# Side-chain swaps in a minibinder against a Roseibium Knr4/Smi1-like domain-containing protein

Target sequence: MSLKKVQQALDLIEANDDADFVGPVSEETIIESEERLELVFPPSYKLFLSTLGCGDIDGLEFYGIVSSDLSVVGVPNAIWVTLDERKRGLPHRYVIIGAGGDGTFFAINTATCDENGECPVDVVSPGGDASRCHGTFGEYFYEELENVFE

Starting minibinder: SRLRRLAREVRRAYNFFKYLAERLEYDAAAAKEKGIEVDEEIRDFVKALEKLLEILEERGDELSDAYMRIMEAVFKPRYERISEKYRKARQ

Every structure and outcome here is computed rather than measured, so each statement about binding is a prediction.

## The first helix and its target contacts

Trial 1 makes the binder swaps F16→I/Y26→H. F16 rests on target V73, G74, V75 and W80, and Y26 on target G103, S125 and P126. The variant ranks far lower than the start. It has no reliable pose, perhaps because smaller side chains cover these patches poorly, though neither swap is isolated.

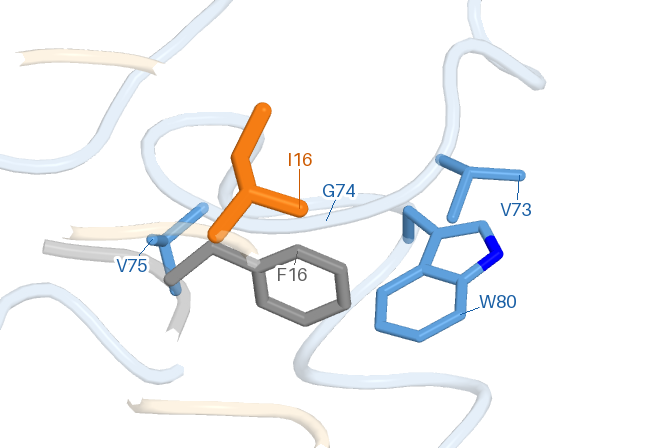
F16→I beside target V73, G74, V75 and W80, with the old side chain gray, the new one orange and target residues blue. Here and below, any dashes link polar atoms that lie close in one sampled model; the text goes by what most predictions agree on, which may be fewer bonds.

Trial 2 combines R4→I/R11→V/D27→K. Only R11 has steady contacts, forming salt bridges with target D20 and D56. This design also ranks far lower. No dependable pose emerges, and valine's inability to pair with the aspartates is a likely contributor.

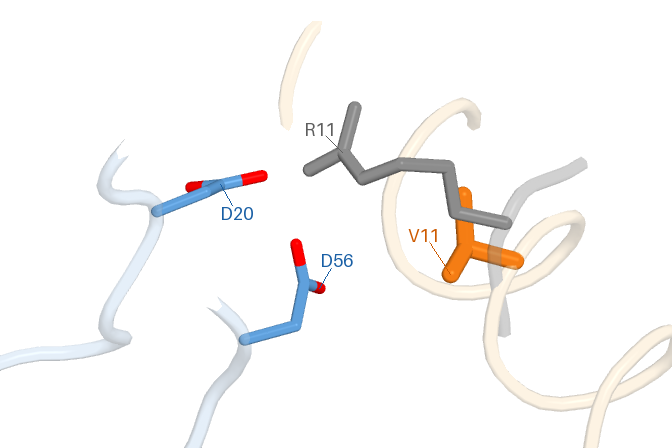
R11→V, laid onto the earlier pose, with target D20 and D56.

Trial 3 changes that same aspartate-bound arginine alone, with R11→Q. The ranking falls far below the start. The pose is again uncertain, suggesting that a neutral polar group cannot replace arginine's charge and reach.

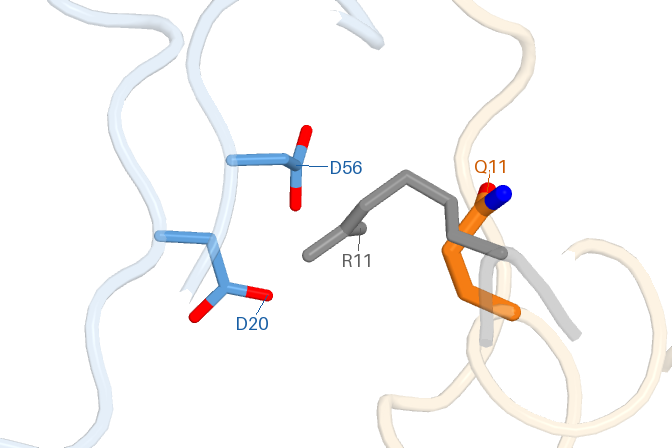
R11→Q with target D20 and D56.

Trial 4 introduces N15→L/R23→L. N15 hydrogen-bonds to target E61, while R23 pairs with target E85 and touches P126, close to the like-charged R88. The pair ranks lower. L15 lies against target D56, G59 and E61, and L23 against G103 and F105. This packing may not repay the lost polar bonds.

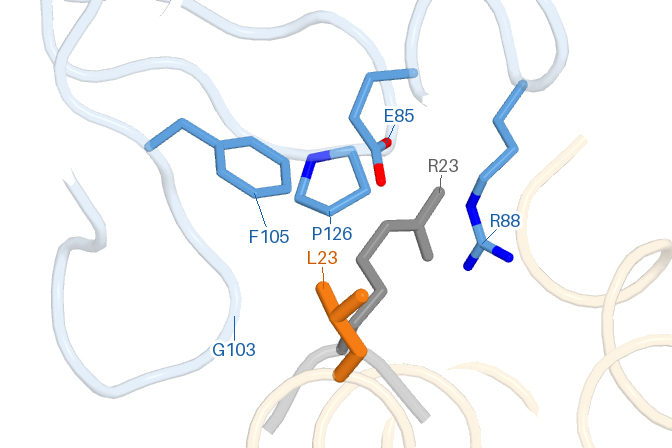
R23→L among target E85, R88, G103, F105 and P126.

In trial 5, F16→E replaces the ring lying on target V73, G74, V75 and W80. The result ranks far lower. The complex cannot be placed reliably, plausibly because a carboxylate is costly to bury on a nonpolar patch.

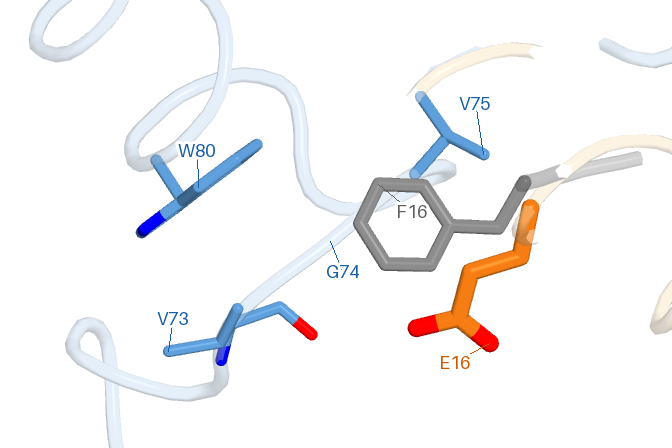
F16→E with target V73, G74, V75 and W80.

Trial 6 applies Y26→R to the tyrosine on target G103, S125 and P126. The ranking is essentially unchanged, and the starting design stays. R26 keeps contact with target P126 and pairs with E85, but its closeness to the target's positive R88 may offset that gain.

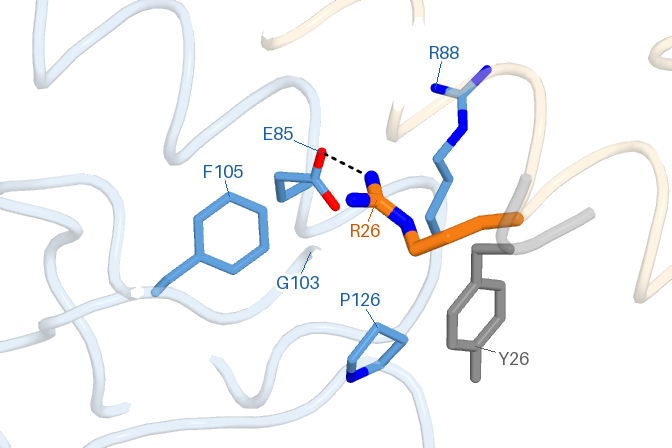
Y26→R, with the old binder laid onto the new pose, near target E85, R88 and P126.

Trial 7 makes E22→Q, where the glutamate touches target G101. This variant ranks lower. Its pose is uncertain, which the modest original contact does not explain.

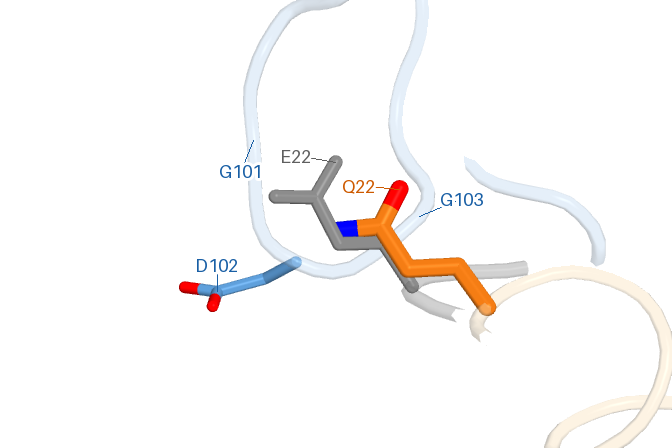
E22→Q beside target G101, D102 and G103.

Trial 8 joins R11→N/R12→V/R23→E. R11 pairs with target D20 and D56, R12 rests on P76, and R23 pairs with E85. Together the swaps rank far lower. No trustworthy pose remains. Losing R11 could suffice, and E23 might also repel target E85.

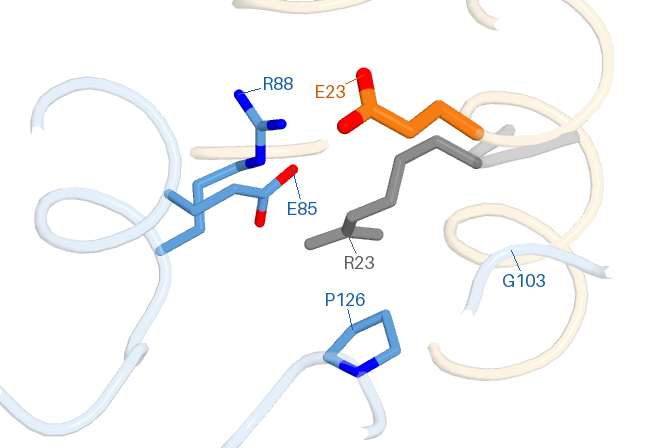
R23→E, laid onto the earlier pose, near target E85, R88, G103 and P126.

Trial 9 brings R12→W/N15→Y/R23→K, at positions that meet target P76, E61, and E85 with P126, respectively. The combination ranks higher and becomes the best design so far. W12 spreads over target V22, C54, V66 and P76 and hydrogen-bonds to D56. Y15 packs against target D56, G59 and E61, while K23 forms salt bridges with D84 and E85. Broader aromatic packing with polar bonds retained is a plausible cause, but no single swap can be credited.

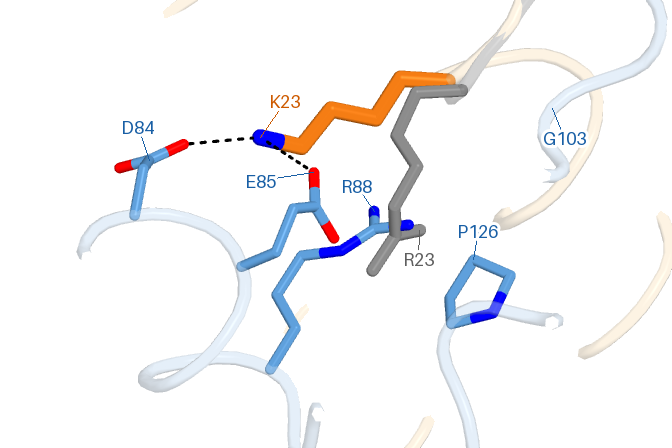
R23→K with target D84, E85, R88, G103 and P126.

## The third helix and the target's basic edge

Trial 10 adds R87→I in the binder's third helix, where the arginine only grazes target R88. The design ranks far higher, and the swap is carried forward. I87 packs against the target's K87 and R88. It probably removes a repulsive charge while offering a nonpolar surface to their aliphatic stems. Elsewhere, binder Y19 gains a hydrogen bond to target D84, and binder F16 loses contact with target V75 and W80.

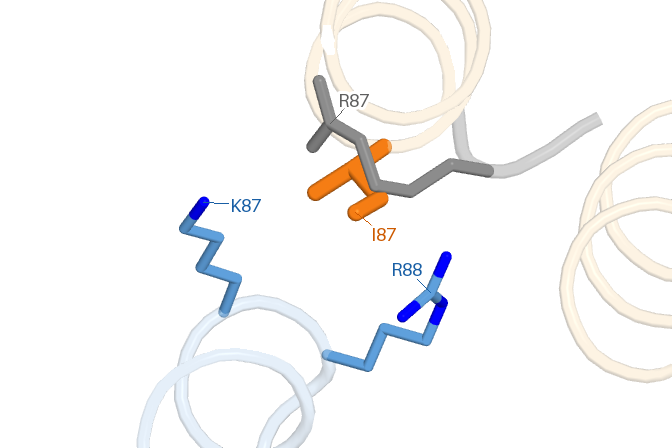
R87→I against target K87 and R88.

## The aromatic face and its charged flanks

Trial 11 makes F16→Q, with the ring now touching target V73 and G74. It ranks lower than the best design so far. Q16 meets target G74 and V75 and hydrogen-bonds to the V75 backbone, but that bond seems a poor trade for the ring's nonpolar surface.

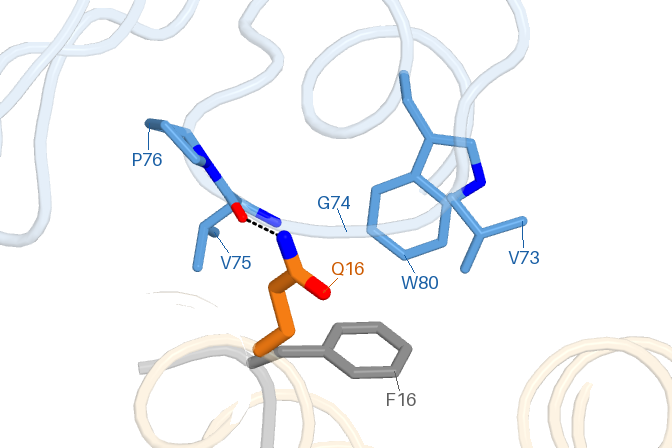
F16→Q with target V73, G74, V75, P76 and W80.

Trial 12 combines Y15→W/F16→K/I87→L. Y15 hydrogen-bonds to target D56 and touches E61, F16 covers V73 and G74, and I87 meets K87 and R88. The variant ranks far lower. W15 still packs but lacks the hydrogen bond, K16 hardly reaches its patch, and L87 keeps only target K87. Any of these losses could contribute.

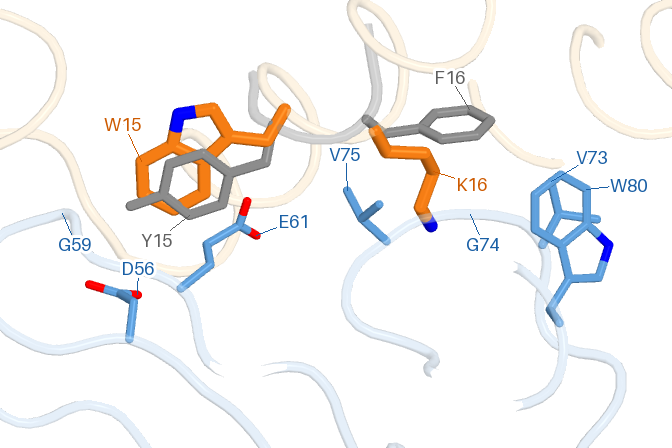
Y15→W/F16→K near target D56, G59, E61, V73, G74, V75 and W80.

Trial 13 pairs R11→S/Y26→M. R11 bridges target D20 and D56, and Y26 now rests on R88 and P126. A far lower ranking follows. S11 only brushes target D56, while M26 lies against G103 and P126. Given trial 3, the missing salt bridges are the likelier cause.

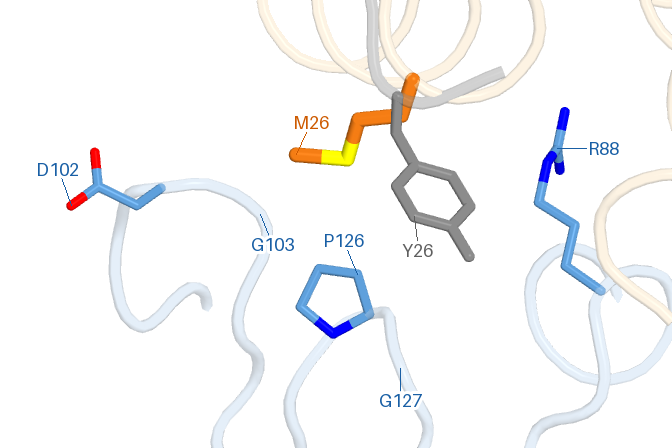
Y26→M near target R88, G103, P126 and G127.

In trial 14, W12→Y replaces the indole that spans target V22, V66 and P76 and hydrogen-bonds to D56. The design ranks lower. Y12 retains only target P76, so tryptophan's breadth and its ring NH both appear useful.

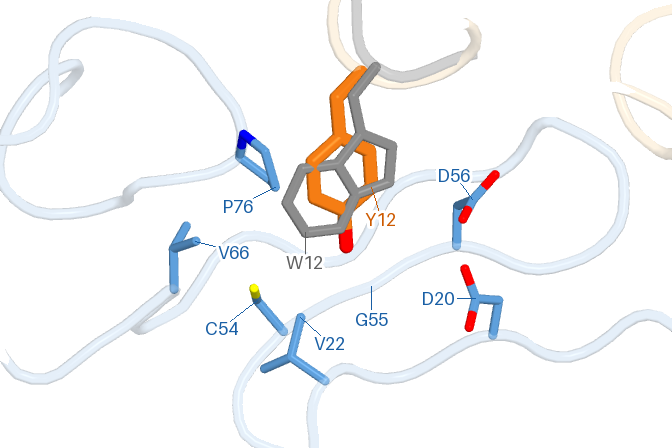
W12→Y near target V22, D56, V66 and P76.

Trial 15 makes R4→A/E22→T. R4, in the binder's opening loop, touches target D18 and pairs with D58, while E22 just skims G103. The ranking holds about level, and neither swap is kept. A4 and T22 make only glancing contact with target D58 and G103, respectively. The lost salt bridge seems dispensable, perhaps because it is peripheral.

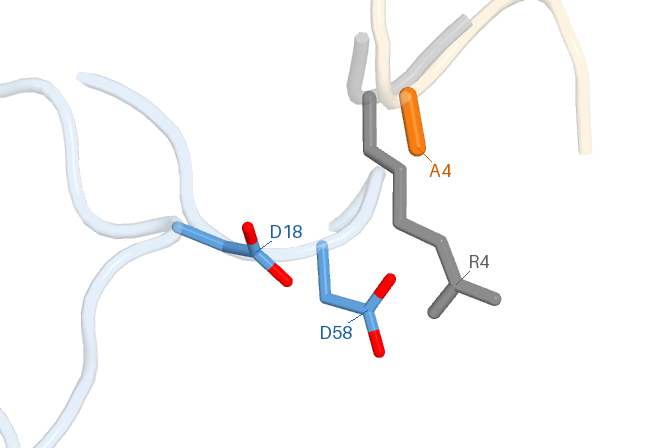
R4→A with target D18 and D58.

Trial 16 introduces K23→M/Y26→W. K23 pairs with target E85 and touches R88 and F105, while Y26 rests on R88 and P126. This pair ranks higher, and both swaps are kept. M23 packs against target R88, G103, F105 and P126, and W26 extends its contacts to G127. Wider packing and less positive charge near target R88 may together outweigh the lost salt bridge.

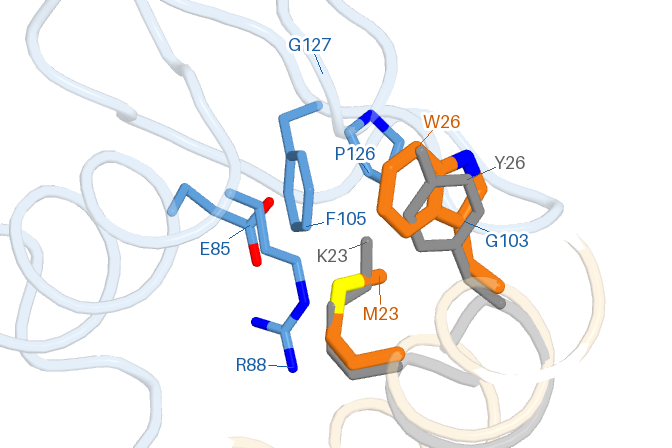
K23→M/Y26→W among target E85, R88, G103, F105, P126 and G127.

Trial 17 combines F16→Q/D27→E/M71→I. F16 touches target V73, G74 and W80, D27 forms a salt bridge with target R88, and M71 has no steady contact. The variant ranks far lower. Its pose is unreliable. F16→Q was unfavorable alone in trial 11, but the other swaps may add to the decline.

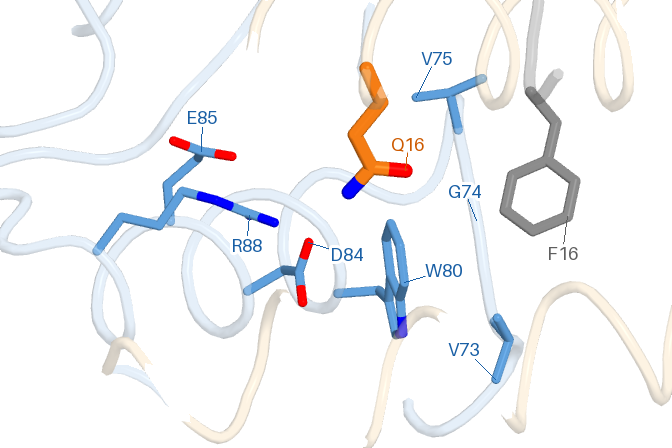
F16→Q, laid onto the earlier pose, with target V73, G74, V75 and W80 among the residues drawn.

## The assembled interface

The best design overall comes from trial 16 and differs from the start by R12→W/N15→Y/R23→M/Y26→W/R87→I. It ranks far higher than the start, and its interface is predicted with confidence.

Final minibinder: SRLRRLAREVRWAYYFFKYLAEMLEWDAAAAKEKGIEVDEEIRDFVKALEKLLEILEERGDELSDAYMRIMEAVFKPRYERISEKYIKARQ

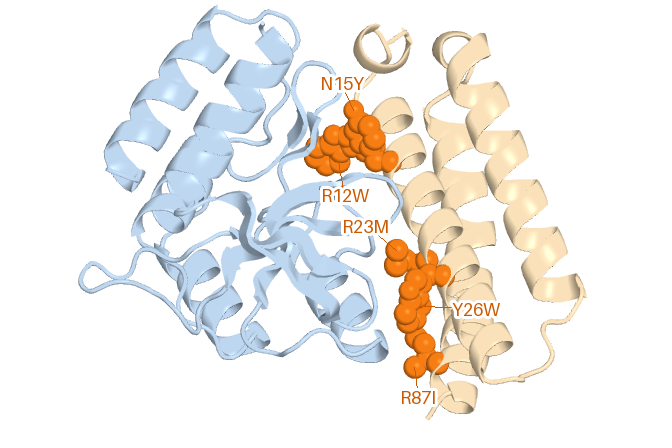
The final complex, with the target pale blue, the binder pale orange and side chains that differ from the start as orange spheres.

## What the target wants from a binder

At the target's acidic D20 and D56, the predictions favor arginine at binder position 11, supported by R8 on D20. Every variant lacking R11 ranks far lower, whereas the outlying R4 appears optional.

Along the first helix, they favor aromatic side chains: W12 over target V22 and P76, and F16 over target V73, G74 and W80. Y15 and Y19 combine packing with hydrogen bonds to target acids, although the effect of Y15 is not isolated and Y19 is never swapped.

Around target K87, R88, F105 and P126, the predictions favor uncharged packing from binder I87 and from M23 together with W26, while binder D27 supplies an opposite charge for R88. Nonpolar swaps are not always enough, since the leucine pair at binder positions 15 and 23 ranks lower.

The changes to avoid are removing the charge at binder position 11, shrinking the ring at 12, placing a polar or charged side chain at 16, and keeping arginine at 87 beside the target's basic residues.